# Editing a minibinder against a MarR family transcriptional regulator

The target is a MarR family transcriptional regulator from Halobacteria.

Target sequence: MCRERNREPAWVAAVRLALLRGRVDVESVLAEANLGADHERTVEDVLRAMADRDLLERADGSDRYHPGPVLLESAPEPAARLNVSDGGVHRWGSHS

Starting binder sequence: MSKEEELELLKRLIEEKAEMVMGFVFKDEEEGRELKRLVEAYKKIFLRMMEILEEKGEEAKEEDIDIVIDFARAALSFIREIIRIWYAQQ

Structure prediction before any mutation:
Amino acid sequence: MCRERNREPAWVAAVRLALLRGRVDVESVLAEANLGADHERTVEDVLRAMADRDLLERADGSDRYHPGPVLLESAPEPAARLNVSDGGVHRWGSHS
Amino acid sequence: MSKEEELELLKRLIEEKAEMVMGFVFKDEEEGRELKRLVEAYKKIFLRMMEILEEKGEEAKEEDIDIVIDFARAALSFIREIIRIWYAQQ
């Protein structure tokens, strides 16, 4: 089947952004996963699937998501560390 | 291989590989702690999705199973990448 080859990077990026930054949107996932704009629909589908299963929670009136209840109960300290000390994690997000 | 068999294999692999990462000693201790937390988060999220799927039982739709497989493959891919990086630093 052909549609799922690029879903893995989107899933990895979305969970990572939710856990480390507390917010996720299509553009940030594309950038984090190093995917081009032609993958926008794939990323939208992944984020919607995550929201449908309470891994993410969509903000009212926007295309932005926050960690949902399922994600928070599985990893209860996502953004608390906060001030976005993304230095350590930054080294792992972009490499292959 | 059936989808149920694939999930059982993926579950075993995720558990084994995550446990392997927990035993690693990283040169940068703070980075290592953060990576271990991420690996544990992916594993816990996967296991929670498995619980939700099992609670549905026969009412689970094929799409529900497909989504859990998609996530399991992503989680395993992430964990394997951490293992590869660790080996490259030895």
């Amino acid at each position: 089947m052909c549609r799922e080859r690029n879903r893995e990077p989107a899933w990895v990026a979305a969970v990572r952004l939710a856990l480390l930054r507390g917010r996720v949107d299509v553009e940030s996932v594309l950038a984090e996963a190093n995917l081009g704009a032609d993958h926008e629909r794939t990323v939208e589908d992944v984020l919607r699937a995550m929201a449908d299963r309470d891994l993410l929670e969509r903000a009212d009136g926007s295309d932005r998501y926050h960690p949902g209840p399922v994600l928070l109960e599985s990893a209860p300290e996502p953004a608390a560390r906060l001030n976005v000390s993304d230095g350590g994690v930054h080294r792992w997000g972009s490499h292959s | 291989m059936s989808k149920e068999e694939e999930l059982e294999l993926l579950k075993r692999l995720i558990e084994e590989k995550a446990e392997m990462v927990m035993g690693f000693v990283f040169k940068d201790e703070e980075e290592g702690r953060e990576l271990k937390r991420l690996v544990e988060a992916y594993k816990k999220i996967f296991l929670r999705m498995m619980e939700i799927l099992e609670e549905k039982g026969e009412e689970a739709k094929e799409e529900d199973i497909d989504i859990v497989i998609d996530f399991a493959r992503a989680a395993l891919s992430f964990i394997r990448e951490i293992i590869r990086i660790w080996y490259a630093q030895q």

Every structure and binding outcome here is computed rather than measured.

1. Modeling suggests that, with Y42A and I67W together, the binder loses affinity for the target. Binder Y42 rests against target V12 and V15 and hydrogen-bonds to the V12 backbone, whereas alanine makes no lasting contact. Tryptophan at 67 keeps the isoleucine's contacts with target W11 and R53 and adds R7, V46 and A49. The wider contact may fail to repay the lost tyrosine, but the two edits cannot be judged separately. The starting sequence remains the working design.

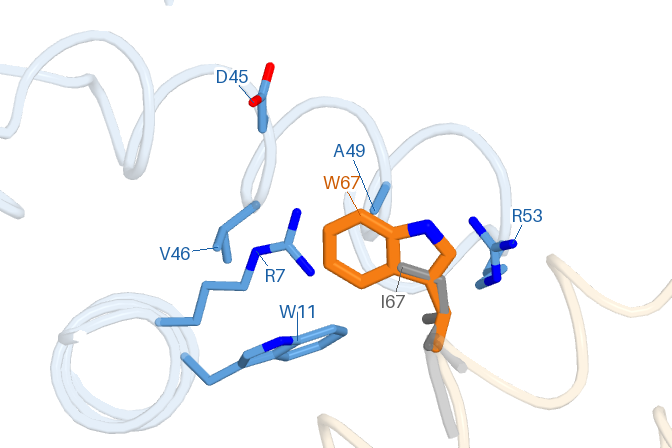
I67W near target R7, W11, A49 and R53, with the old side chain gray, the new one orange and target residues blue. These views use one predicted model apiece and draw its polar contacts as dashes; a bond that most other predictions lack is treated as absent in the text.

2. In this model, Y42H with K44R appears to leave the binder far better at binding the target. Histidine keeps the contact with target V15 but gives up those with V12. Arginine lies against target S74, as lysine did, and its longer side chain also donates a hydrogen bond to the A75 backbone. The binder shifts, bringing its I45 against target V15. This comparison cannot divide the credit, and both edits enter the working design.

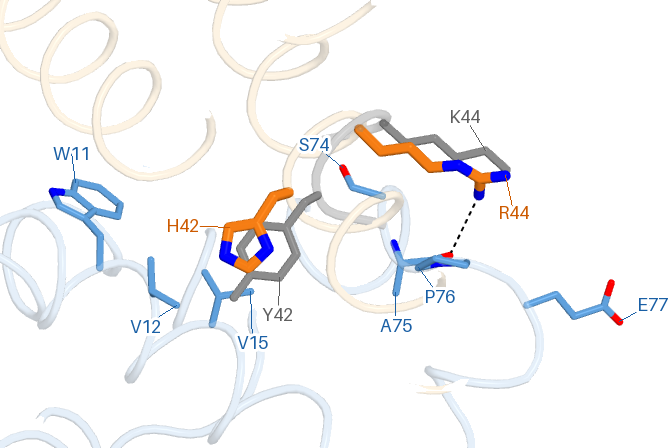
Y42H and K44R, with target V12, V15, S74 and A75.

3. Once R44V and D70A are made, the predicted interaction with the target is severely undermined. Valine cannot reproduce the arginine's hydrogen bond to target A75, and alanine lacks the carboxylate with which binder D70 forms a salt bridge to target R7 and a hydrogen bond to W11. The variant cannot be placed reliably on the target, so its contacts are unknown. Removing polar links from two helices at once is a plausible cause. Neither edit is kept.

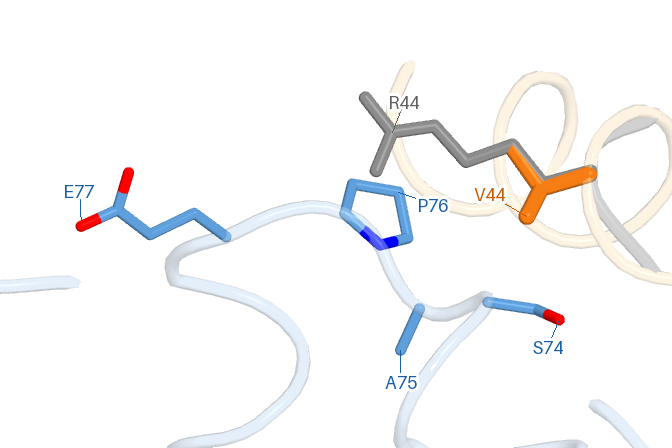
R44V, overlaid on the earlier design's pose, beside target S74, A75 and P76.

4. F78A probably makes little difference to modeled binding. In the binder's third helix, the phenylalanine touches target V12; with alanine, the binder repositions and this residue meets target W92. Several contacts disappear, including the hydrogen bond from binder R44, while binder L38, A41 and I45 find target L20, L19 and L71, respectively. These nonpolar gains may offset the losses. The working design retains F78.

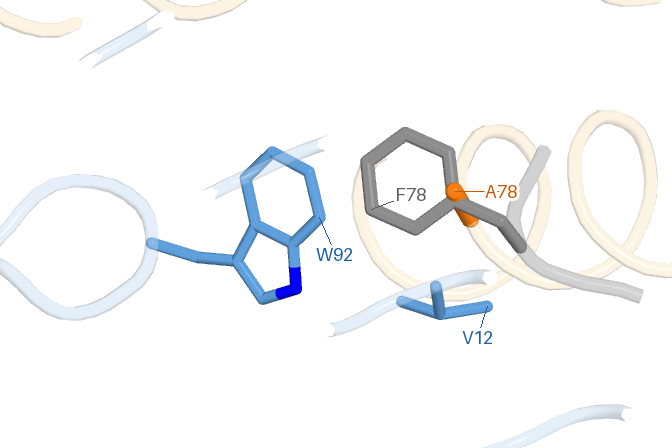
F78A, with target V12 and W92.

5. Applied to the working design, R44K is predicted to disfavor binding. Lysine still touches target S74, but the hydrogen bond to the A75 backbone is gone. The binder also moves: its I45 trades target V15 for L71 and S74, and its A74 and F78 leave target E8 and V12. Since this edit reverses half of variant 2, it suggests that arginine contributes to that gain, perhaps through reach and shape, as the charge is unchanged. R44 stays.

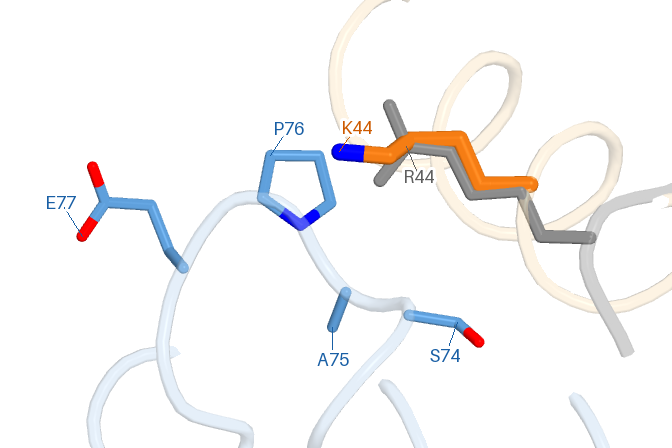
R44K beside target S74, A75 and P76.

6. Against the target, the form carrying A41P and I67E is predicted to perform far worse than the working design. In a shifted pose, binder position 41 exchanges target P76 for L19 and A75. Glutamate at 67 gains a salt bridge to target R7 but loses the isoleucine's contact with W11. Proline may distort the second helix, since it cannot donate a backbone hydrogen bond, and a carboxylate may suit the site beside W11 poorly. Either could be responsible, and both are discarded.

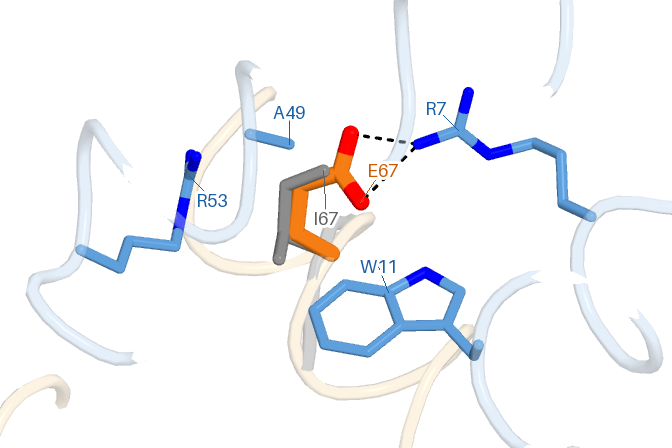
I67E, with the old binder overlaid on the new pose, among target R7, W11, A49 and R53.

7. Modeling suggests that E34N with R48K costs the binder affinity. Neutral asparagine gives up the glutamate's salt bridge to target R16 and touches W92 instead. Lysine at 48 preserves the salt bridge to target E73 but lacks the arginine's contact with V70. Among other rearrangements, binder R44 loses its hydrogen bond. The missing charge pair is a reasonable suspect, although neither edit is tested alone. The working design is unchanged.

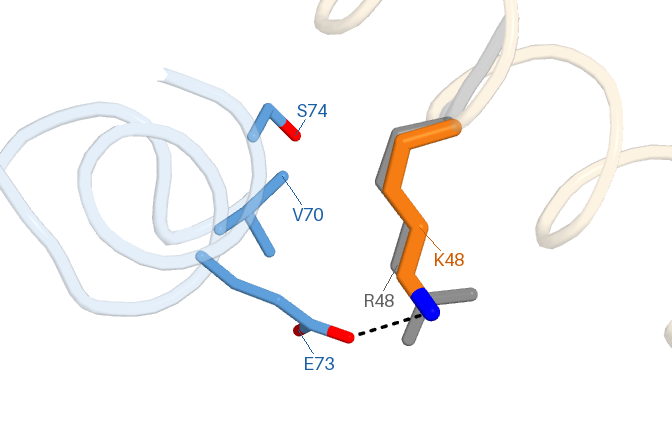
R48K, with target V70, E73 and S74.

8. In this model, E34W with R48P appears to leave the binder far worse at binding the target. The original side chains form salt bridges with target R16 and E73, respectively, and neither replacement carries a charge. Proline also threatens the second helix, which supplies much of the interface. No trustworthy arrangement of the complex emerges, so these explanations rest on general chemistry. Neither edit goes forward.

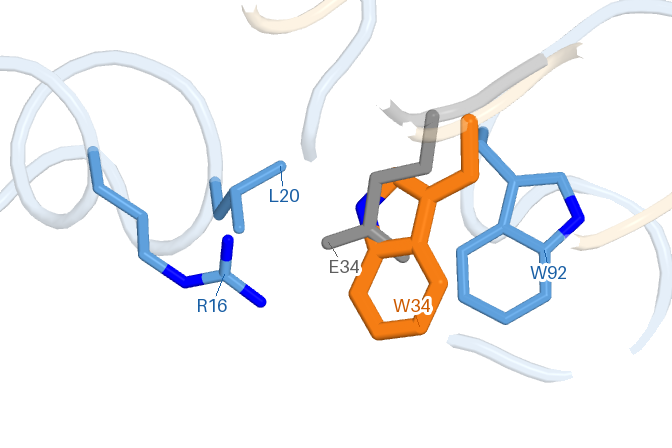
E34W, overlaid on the earlier design's pose, near target R16, L20 and W92.

9. Once A72G is made, the computed interaction with the target is strengthened. Neither alanine nor glycine at this third-helix position makes a persistent target contact. Elsewhere, binder D70 gains packing against target W11, while binder R44 loses its hydrogen bond to target A75 and binder R48 leaves target V70. These contacts do not explain the gain, and glycine ordinarily destabilizes a helix. A72G joins Y42H and K44R in the working design.

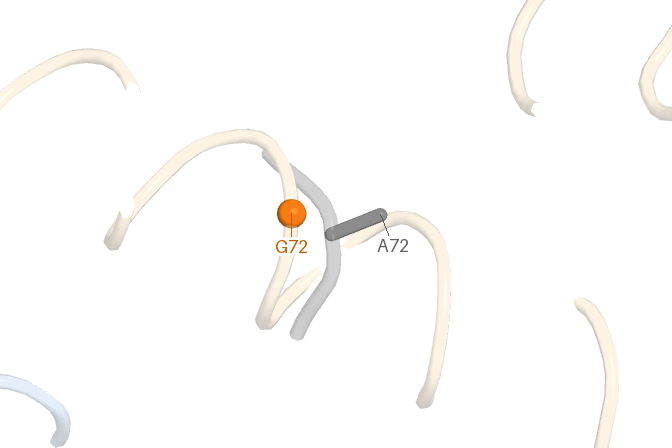
A72G, with no target residue near enough to be drawn.

10. R37Y probably improves modeled binding. Arginine at this second-helix position only grazes target L20 and E77, whereas tyrosine settles against L19, L20, P76 and P78. Leucines and prolines offer a nonpolar surface, which a broad aromatic ring likely covers better than a flexible, charged side chain. Binder E34 also gains contact with target L20, although binder I45 draws away from target V15. R37Y is carried forward.

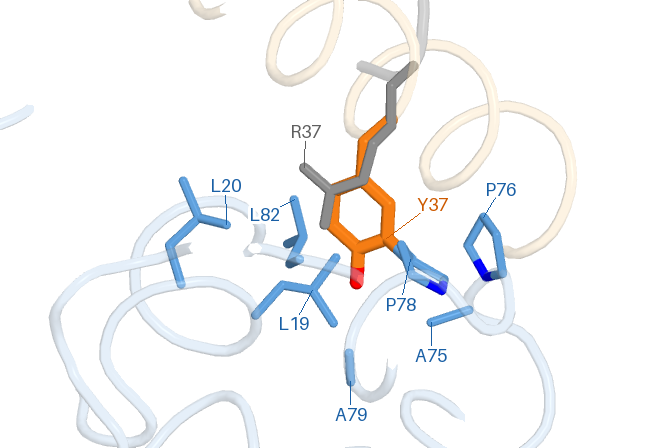
R37Y among target L19, L20, P76 and P78.

11. Applied to the working design, G23K is predicted to be binding-neutral. The position lies in the binder's first helix, and neither glycine nor lysine there engages the target steadily. The added length and charge presumably have little effect because the second and third helices form the interface. The edit is not adopted.

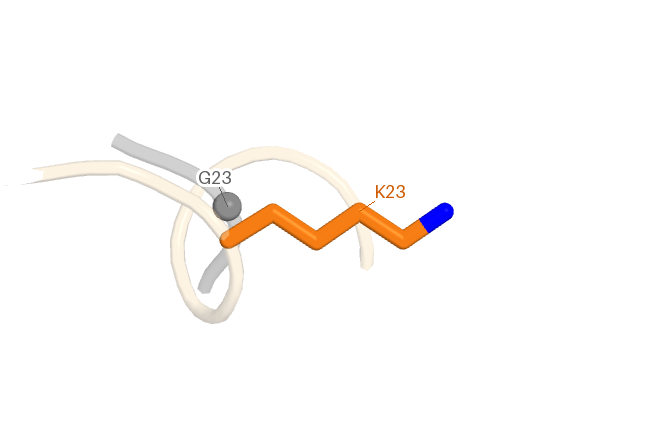
G23K, with no target residue close enough to show.

12. Against the target, the R44L form is expected to perform on a par with the working design. Binder R44 now touches target S74 and P76, and leucine retains only P76, whose ring suits a nonpolar partner. The contrast with lysine in variant 5 may reflect the changed background: the arginine's hydrogen bond to target A75 is already absent, so there is less to lose. R44 is retained.

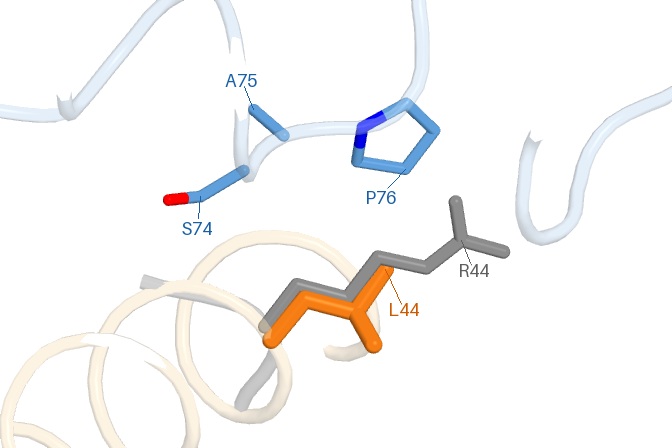
R44L beside target S74, A75 and P76.

13. Modeling suggests that, with R44Y, the binder retains its affinity for the target. Tyrosine only brushes target S74, and the contacts that binder residues 40, 41 and 44 make with target P76 all lapse. Together with the leucine result, this suggests that the working design now depends little on the particular contacts of R44. Tyrosine offers no predicted advantage and is set aside.

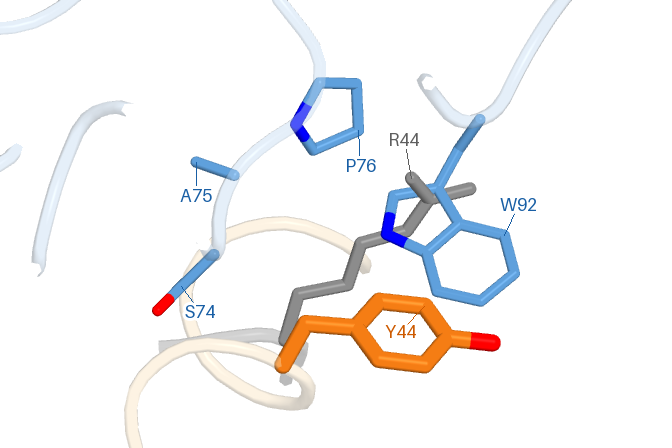
R44Y, with target S74, A75, P76 and W92.

14. In this model, A41E with I45V appears to leave the binder far worse at binding the target. Alanine at 41 touches target P76; glutamate also reaches L19 and A75, placing a charge in largely nonpolar surroundings. Valine at 45 keeps faint contacts with target L55, L71 and S74 but no longer grazes V15. Binder E40 and R44 both lose target P76. The cost of partly burying a carboxylate is a plausible cause, though the shorter valine may contribute. Both edits are dropped.

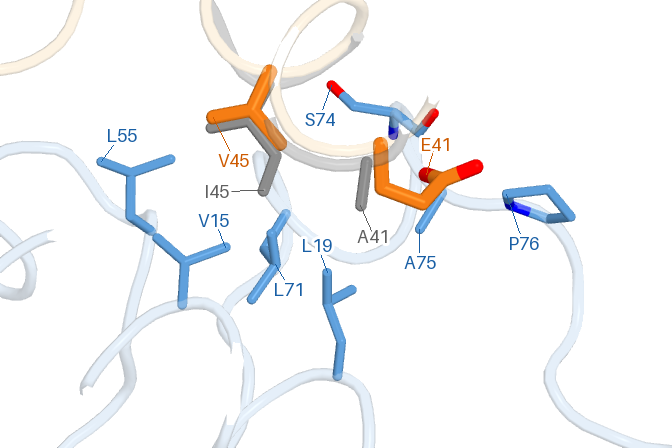
A41E and I45V among target V15, L19, L55, L71 and P76.

15. Once D70E is made, the predicted interaction is preserved at about the level of the working design. Glutamate reproduces the aspartate's packing against target R7 and W11, its salt bridge to R7 and its hydrogen bond to W11. The site seems to accommodate an extra methylene group when the carboxylate is retained. The working design keeps D70.

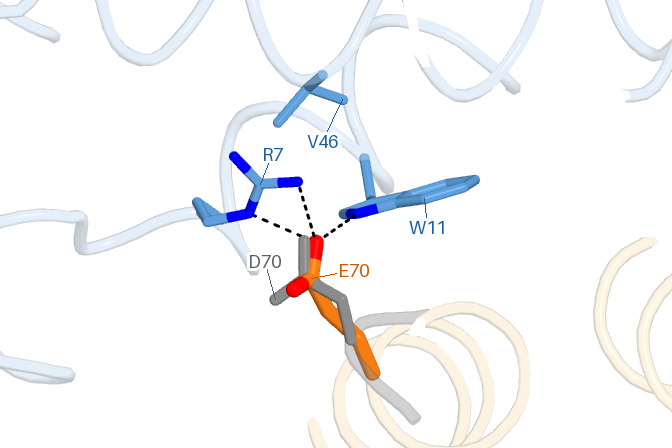
D70E, with target R7, W11 and V46.

16. F71I probably makes no appreciable difference to computed binding. Phenylalanine in the third helix spans target W11 and V15, while the smaller isoleucine reaches only W11. Binder D70 loses its packing against target R7 and its hydrogen bond to W11, but binder H42 and I45 gain target V12 and V15, respectively. Neighboring side chains may thus make up for the missing ring. F71 stays.

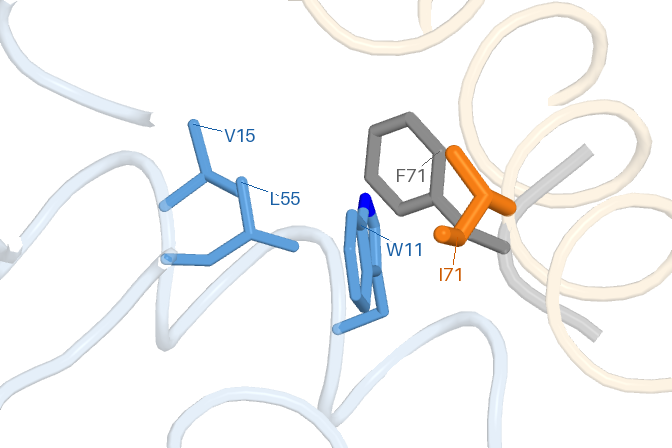
F71I near target W11, V15 and L55.

17. Applied to the working design, H42F is predicted to be neutral for binding. Histidine touches target V15, and phenylalanine covers both V12 and V15, a natural match for a nonpolar ring. However, binder E34 loses its salt bridge to target R16, and binder D70 loses packing against target R7 and the hydrogen bond to W11. The gains and losses may roughly cancel, and H42 is retained.

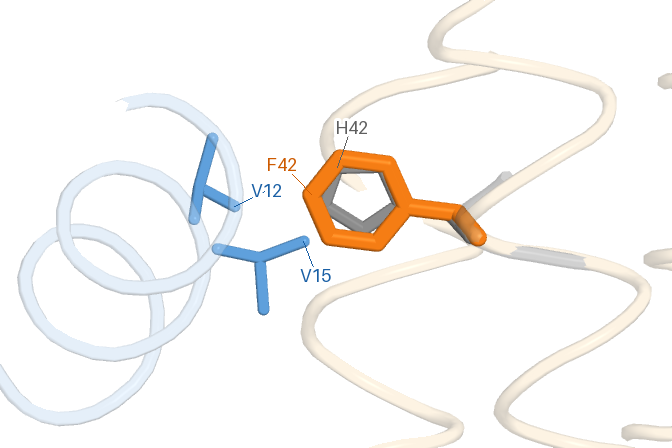
H42F, with target V12 and V15.

The best design overall is variant 10, which carries R37Y, Y42H, K44R and A72G. It is predicted to bind far better than the starting design, and its interface is modeled with confidence.

Final binder sequence: MSKEEELELLKRLIEEKAEMVMGFVFKDEEEGRELKYLVEAHKRIFLRMMEILEEKGEEAKEEDIDIVIDFGRAALSFIREIIRIWYAQQ

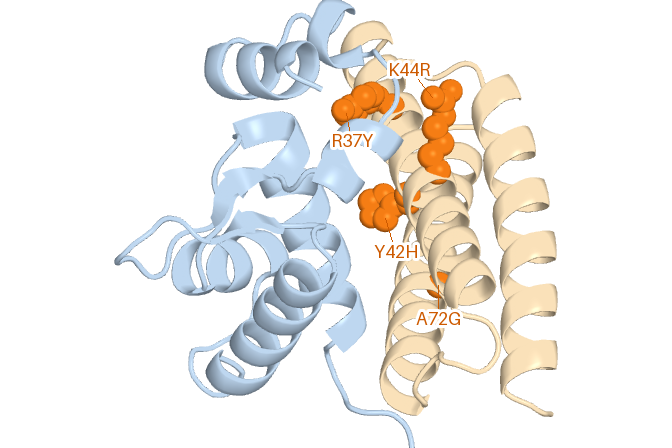
The final complex, with the target pale blue, the binder pale orange and the side chains that differ from the start as orange spheres.

For this target, the predictions favor two helices that cover its nonpolar surface and pair with nearby charges. The clearest preference is for tyrosine over arginine at binder position 37, against target L19, L20, P76 and P78. Histidine and phenylalanine serve comparably at 42, opposite target V15, as do phenylalanine and isoleucine at 71, opposite target W11. Binder L38, M49, I52 and I67 supply further nonpolar contact, with a small alanine at 41. Glycine is favored over alanine at 72, for reasons the contacts do not reveal.

The favored charge pairs join binder E34, R48, D64 and D70 to target R16, E73, R53 and R7, respectively, with either acid acceptable at 70. Arginine is preferred to lysine at binder position 44 where it reaches the target backbone, although leucine and tyrosine match it in the final design. The predictions argue against proline in the second helix, acidic residues at 41 and 67, and removal of the salt bridges at 34, 48 and 70. Each of these cautions comes from paired edits, so the cost of any one change remains uncertain.